# Shaping a minibinder for a PRC-barrel protein

The target, a PRC-barrel domain-containing protein from Candidatus Magasanikbacteria (possibly one domain of it): MPRVNFSQLKKLPVYTQSGVYLGKVVDAILSAEDNLILQYKVRSRFIGGRIFLINSSQVVEIKADRLVVEDALSAEVVAPIAISTKQVAES

The starting design, a 75-residue minibinder: HLFNDNYTLKVWSFPPVDEPDKYALLVLVVLFDKKTGKPVIQKGFEYAIPSPNPTEEDREKAVREGVEKFIAAVQ

The site includes a hydrophobic patch formed by target Val20, Leu22, Phe46, Phe52 and Ile54, with the charged target residues Arg50 and Asp71 nearby. The binder meets it with three strands, their loops and a helix. Everything said here about binding comes from computed structures and rankings, not from measurement.

## The strands and the hydrophobic patch

Q: How does the starting design respond to Glu19→Asp, Leu26→Gln, Val27→Ile and Gln75→Ser?

A: The variant ranks lower, so the start remains the current lead. The shorter Asp19 loses the binder loop's salt bridge to target Arg50. On the second strand, Gln26 still rests against target Ile47 and Phe52 but gives up leucine's contacts with target Phe46 and Arg50. The pose shifts as well. A shortened acid and a polar amide among hydrophobic groups are both plausible costs.

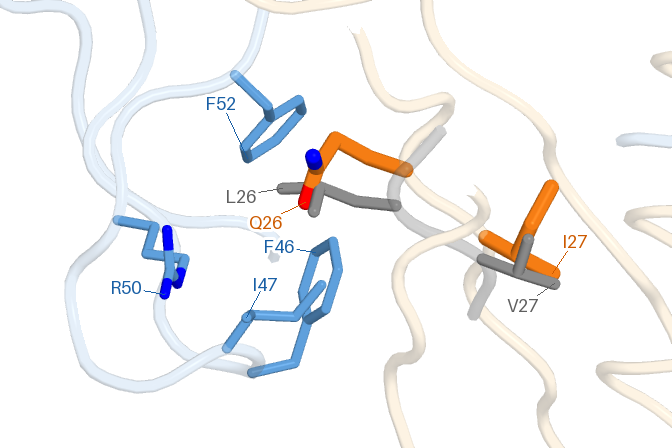
Leu26→Gln and Val27→Ile, with old side chains gray, new ones orange, and target Phe46, Ile47, Arg50 and Phe52 blue. Here and below, any dashes link polar atoms that lie close in one sampled model; the text follows the consensus of the predictions, so the two can differ.

Q: What comes of Phe14→Tyr, Leu28→Ile and Gly37→Gln, one change on each strand?

A: The predicted effect is negative. Binder Phe14 nestles among target Leu22, Phe46, Phe52 and Ile54, whereas tyrosine keeps only Phe52, perhaps because its hydroxyl is costly to bury. Binder Ile28 also loses leucine's contact with target Phe46, while position 37 only brushes target Ser18 either way.

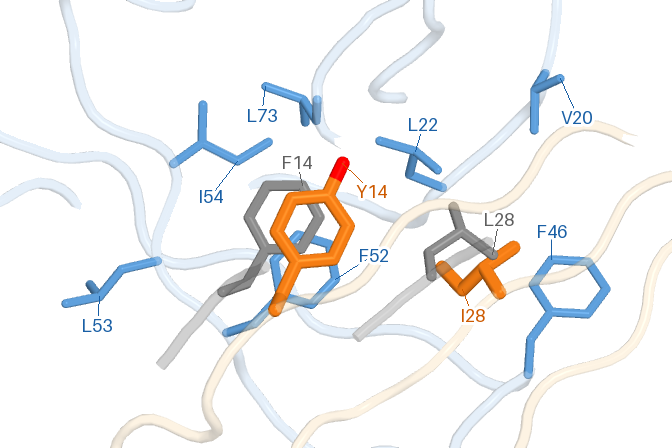
Phe14→Tyr and Leu28→Ile beside target Leu22, Phe46, Phe52 and Ile54.

Q: How does Leu31→Trp on the second strand fare together with Val63→Met in the helix?

A: This pair scores below the current lead. Binder Trp31 gains packing against target Ile83, but Met63 mostly loses valine's contact with target Leu73, and binder Trp12 comes away from target Val20. The gain apparently fails to cover the losses.

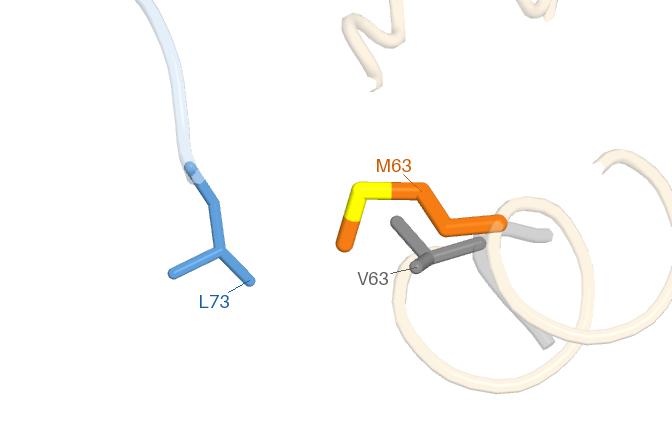
Val63→Met next to target Leu73.

Q: What happens with Leu28→Phe, Ile41→Phe and Gln42→His on the strands, plus Val74→Thr in the helix?

A: The variant ranks far worse. Its placement on the target is too uncertain for new contacts to be read. In the current lead, binder Leu28 lies against target Phe46 with binder Gln42 close by, so rings here might crowd the patch, but that is a guess.

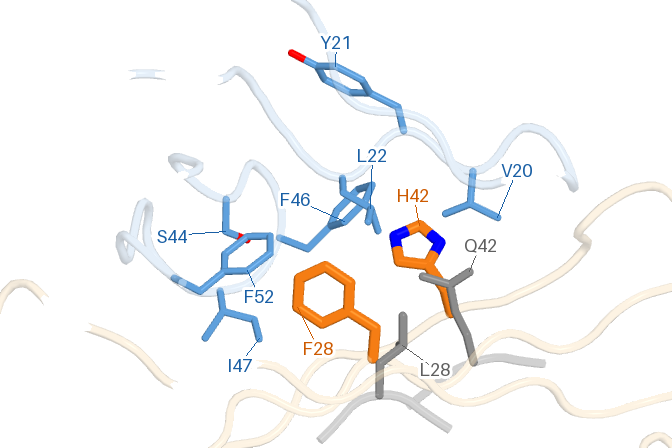
Leu28→Phe and Gln42→His with target Val20, Tyr21, Leu22 and Phe46.

## The first strand and its adjoining loops

Q: Where do Leu9→Pro, Pro16→Tyr and Phe32→Leu leave the design?

A: It is predicted to bind worse. Binder Leu9 makes a backbone hydrogen bond with target Ala75 and touches target Val77. Proline, which lacks a backbone NH and generally suits strands poorly, loses both. Binder Leu32 only grazes target Ser18 and Val20, which phenylalanine covers, and the pose moves. A new hydrogen bond from binder Tyr16 to target Arg50 does not rescue the combination.

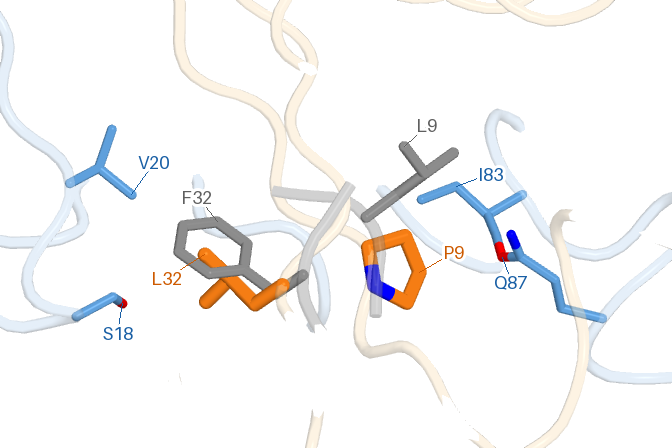
Leu9→Pro and Phe32→Leu with target Ser18, Val20, Ile83 and Gln87, the old binder overlaid on the new pose.

Q: What is the effect of Asp5→Glu, Phe14→Tyr, Glu19→Arg and Glu46→Tyr?

A: Together they score far below the current lead, and no reliable pose emerges. Binder Glu19 and Glu46 both form salt bridges with target Arg50, so removing both acids and adding a positive charge probably works against that arginine. Tyrosine at binder position 14 may add to the cost.

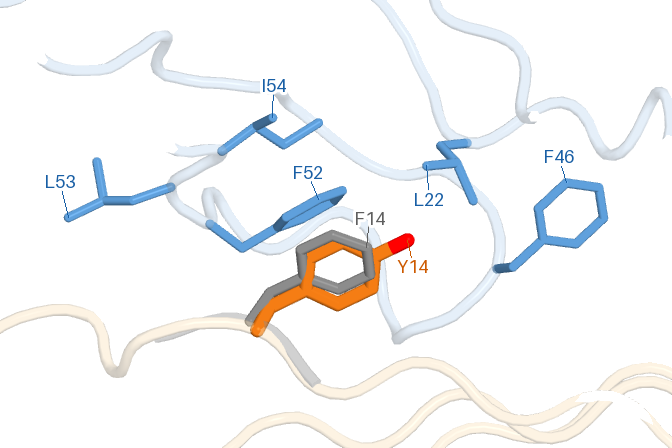
Phe14→Tyr among target Leu22, Phe46, Phe52, Leu53 and Ile54.

Q: How do Trp12→Tyr, Pro16→Ile and Ile41→Met compare with the current lead?

A: This variant ranks higher and becomes the current lead, carrying all three changes forward. Like tryptophan, binder Tyr12 lies against target Thr16 and Val20, but it hydrogen-bonds to target Asp71 instead of the backbone of target Glu70. A ring tipped with a hydroxyl seems well matched to a nonpolar surface bordered by an acid. Binder Ile16 keeps the contact with target Arg50, and Met41 on the third strand newly reaches target Gln87. No change can be credited alone.

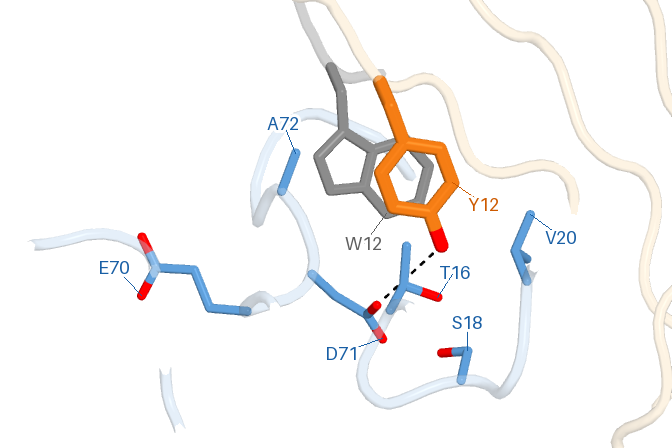
Trp12→Tyr near target Thr16, Val20, Glu70 and Asp71.

Q: What follows from Leu9→Arg, Ile16→Met, Asp18→Trp and Met41→Phe?

A: Predicted binding is worse. In the loop, binder Asp18 has a salt bridge to target Arg50 and a hydrogen bond to the backbone of target Ile51, while tryptophan finds no lasting contact. Binder Arg9 loses a backbone bond that the current lead makes with target Val77, and Phe41 lets go of target Gln87. These losses appear to outweigh the added contact between binder Met16 and target Ile47.

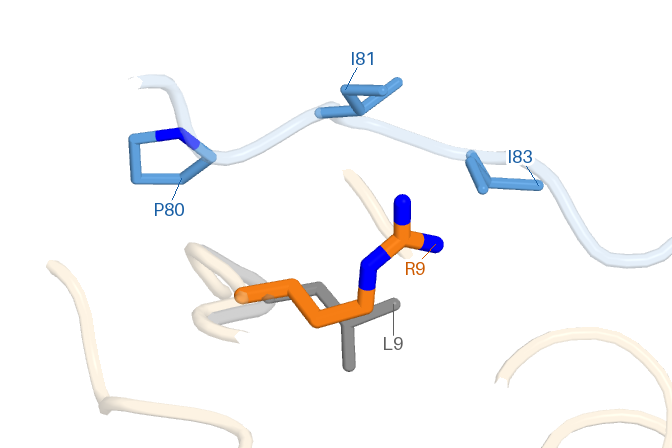
Leu9→Arg with target Pro80, Ile81 and Ile83, the old binder superimposed on the new pose.

Q: And what of His1→Tyr, Thr8→Ile and Asp18→Met?

A: The predicted effect is strongly negative. Binder Met18 touches target Ile47 and Arg50 but cannot reproduce aspartate's polar bonds. Binder Tyr1 loses target Ala82, while Ile8 gains target Glu76 and Val78. Binder Phe14 also leaves target Phe52 for other partners, and Pro15 loses its backbone bond with target Leu53. Asp18 may therefore help hold the neighbouring strand in place.

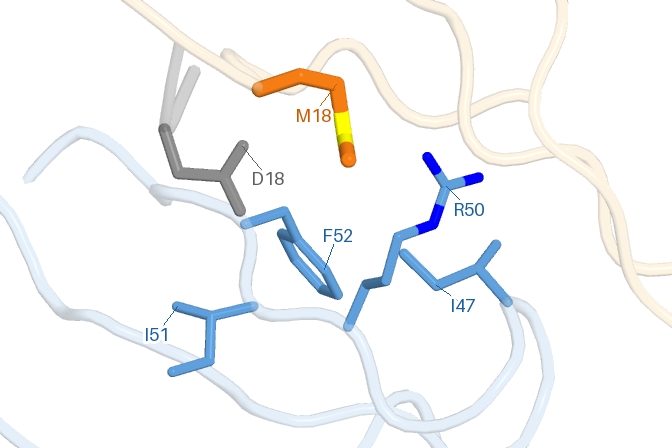
Asp18→Met with target Ile47, Arg50, Ile51 and Phe52, the old binder overlaid on the new pose.

Q: How does the design fare with Val17→Leu in the loop and Val40→Arg on the third strand?

A: It ranks lower than the current lead. Binder Leu17 preserves the backbone bond to target Ile51 but trades target Phe52 for Lys41, and binder Asp18 stops packing against target Ile51. Binder Arg40 largely gives up valine's contact with target Val88. Compact valine may fit either place better.

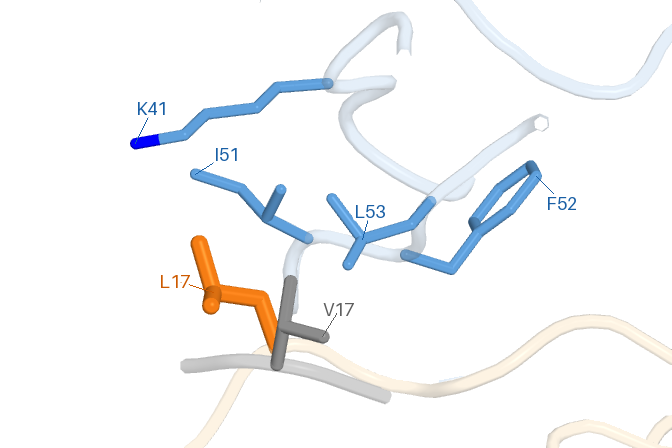
Val17→Leu beside target Lys41, Ile51, Phe52 and Leu53.

## The surface around target Phe52

Q: What do Phe3→Val, Phe14→Leu and Phe32→Leu do?

A: The resulting variant scores below the current lead. Binder Leu14 keeps target Phe52 but loses target Leu22 and Ile54. Binder Leu32 again only skims target Ser18 and Val20, and Val3 loses what little contact the ring has there. Leucine is hydrophobic too, so the missing ingredient at positions 14 and 32 is probably a ring's breadth.

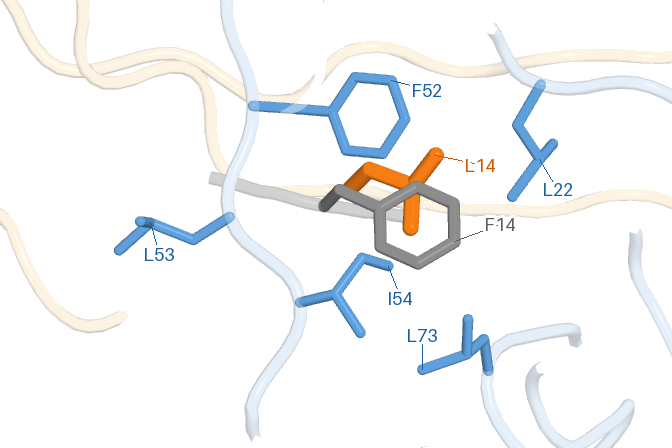
Phe14→Leu among target Leu22, Phe52, Leu53 and Ile54.

Q: What results from Leu26→Ala and Leu28→Ile, both on the second strand?

A: The predicted effect is positive, and both changes pass into the current lead. Binder Ala26 keeps target Phe52 and releases target Ile47, which binder Ile16 now contacts. Binder Ile28 exchanges packing against target Phe46 for light contact with target Leu22 and Phe52, and Tyr12 gains a hydrogen bond to target Ser18.

The changed residues themselves pack less, so their contacts do not explain the gain, though a smaller residue 26 may let its neighbours settle. Leu28→Ile also appears in an earlier, lower-ranked variant, so its own effect is unresolved.

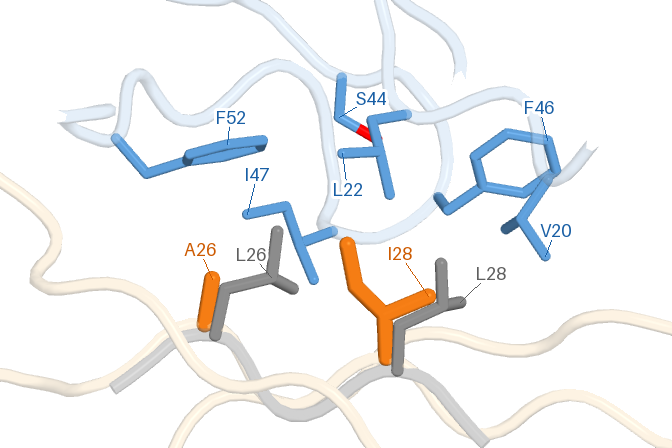
Leu26→Ala and Leu28→Ile facing target Leu22, Phe46, Ile47 and Phe52.

Q: Where does a variant with Val17→Ala, Ile28→Tyr and Pro39→Arg land?

A: It ranks worse. Binder Tyr28 sits against target Leu22, Phe46 and Phe52 and hydrogen-bonds to target Ser44 and the Leu22 backbone. However, binder Ala17 loses packing with target Ile51 and Phe52, Arg39 has no stable partner, and several first-strand contacts vanish. Local gains can apparently be outweighed elsewhere.

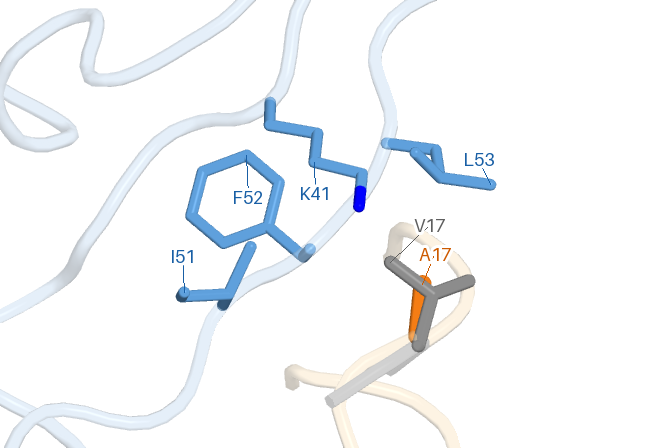
Val17→Ala with target Lys41, Ile51, Phe52 and Leu53.

## The loop around target Ser18 and Val20

Q: How do Tyr12→Val, Phe32→Trp and Gln42→Met turn out?

A: This variant is predicted to bind far worse. Binder Val12, short and without a hydroxyl, loses tyrosine's close packing and its hydrogen bonds to target Ser18 and Asp71. Binder Met42 retains target Phe46 but loses glutamine's bond to the backbone of target Tyr21. Binder Trp32 still covers target Ser18 and Val20, which makes the other two changes likelier causes.

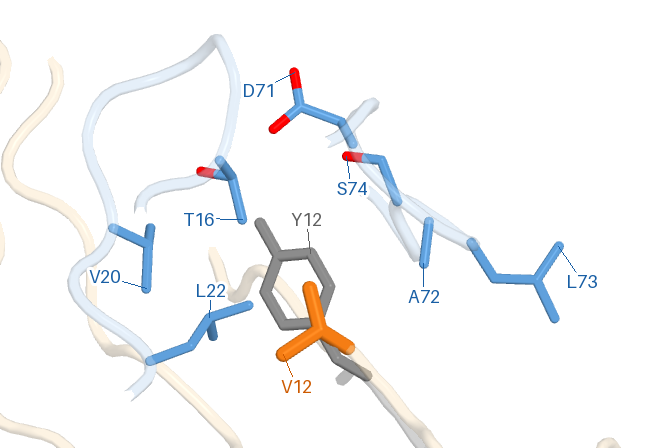
Tyr12→Val near target Thr16, Val20, Leu22 and Asp71.

Q: What about Lys10→His and Tyr12→Phe on the first strand, with Val67→Ser in the helix?

A: The combination scores below the current lead. Binder Phe12 still lies against target Thr16 and Val20 but cannot make tyrosine's hydrogen bonds, which suggests that the hydroxyl matters. The comparison is not clean, because binder His10 moves from target Leu73 and Glu76 to Val78, and Ser67 loses a faint contact with target Val77.

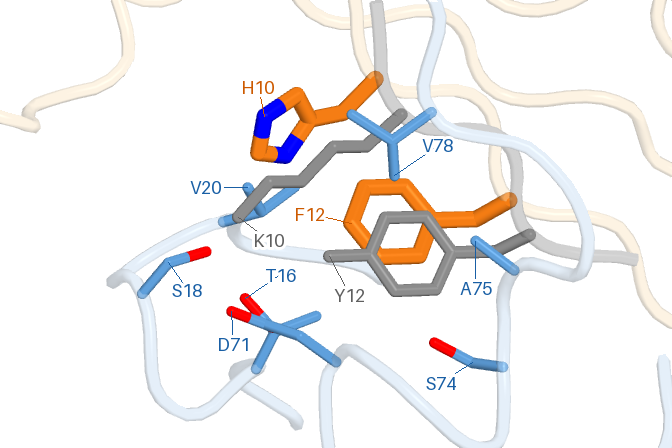
Tyr12→Phe and Lys10→His with target Thr16, Ser18, Val20, Asp71 and Val78.

Q: What comes of Phe32→Trp and Pro39→Val on the strands, with Arg64→Lys and Ile71→Lys in the helix?

A: The variant scores above the current lead and replaces it. Binder Trp32 rests on target Ser18 and Val20 just as phenylalanine does. Binder Val39 only brushes target Val20, Lys71 grazes target Ile81, and position 64 has no steady partner before or after. Some first-strand contacts disappear, including binder Leu9's backbone bond with target Val77. The larger ring may cover the loop better, but the contacts give no clear explanation.

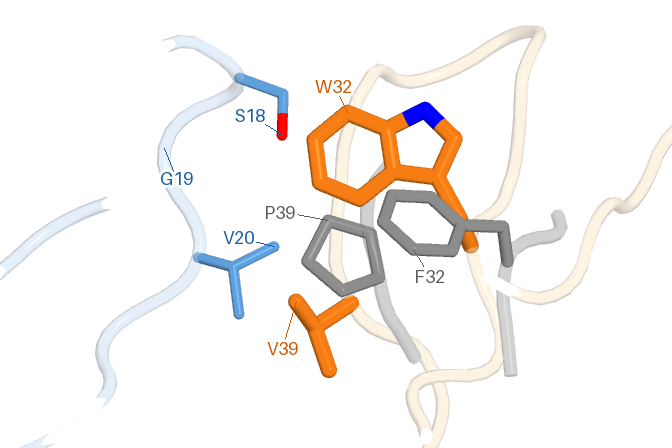
Phe32→Trp and Pro39→Val beside target Ser18, Gly19 and Val20.

## The whole interface

This last variant is the best overall and ranks far higher than the start. It carries Trp12→Tyr, Pro16→Ile, Leu26→Ala, Leu28→Ile, Phe32→Trp, Pro39→Val, Ile41→Met, Arg64→Lys and Ile71→Lys, and its interface is predicted with confidence.

Its sequence: HLFNDNYTLKVYSFPIVDEPDKYALAVIVVLWDKKTGKVVMQKGFEYAIPSPNPTEEDREKAVKEGVEKFKAAVQ

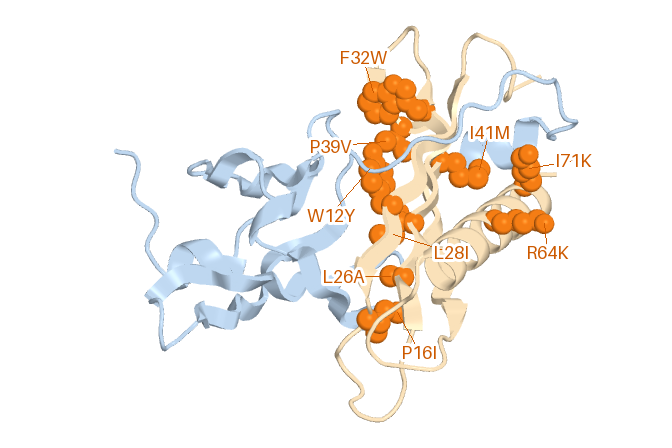
The whole final complex, with the target pale blue, the binder pale orange and side chains that differ from the start as orange spheres.

The predictions favor three aromatic anchors on the binder. Tyr12 packs against target Thr16, Val20 and Leu22 while hydrogen-bonding to target Asp71. Phe14 sets a nonpolar ring among target Leu22, Phe52, Leu53 and Ile54. A broad ring at binder position 32 covers target Ser18 and Val20.

They also favor acids at binder positions 18, 19 and 46 around target Arg50, with binder Pro15 and Val17 making backbone bonds to target Leu53 and Ile51. On the second strand, the best design presents modest nonpolar side chains, Ala26, Ile28 and Val30, to the hydrophobic patch. On the third, Met41 reaches target Gln87 and Gln42 bonds to the backbone of target Tyr21.

Variants rank lower when they replace the acids facing target Arg50, put aliphatic residues in place of the anchor rings, add a hydroxyl at binder position 14 or remove it at 12, or resize binder Val17. Because every variant combines changes, these are patterns that the predictions suggest avoiding, and their individual effects remain inferences.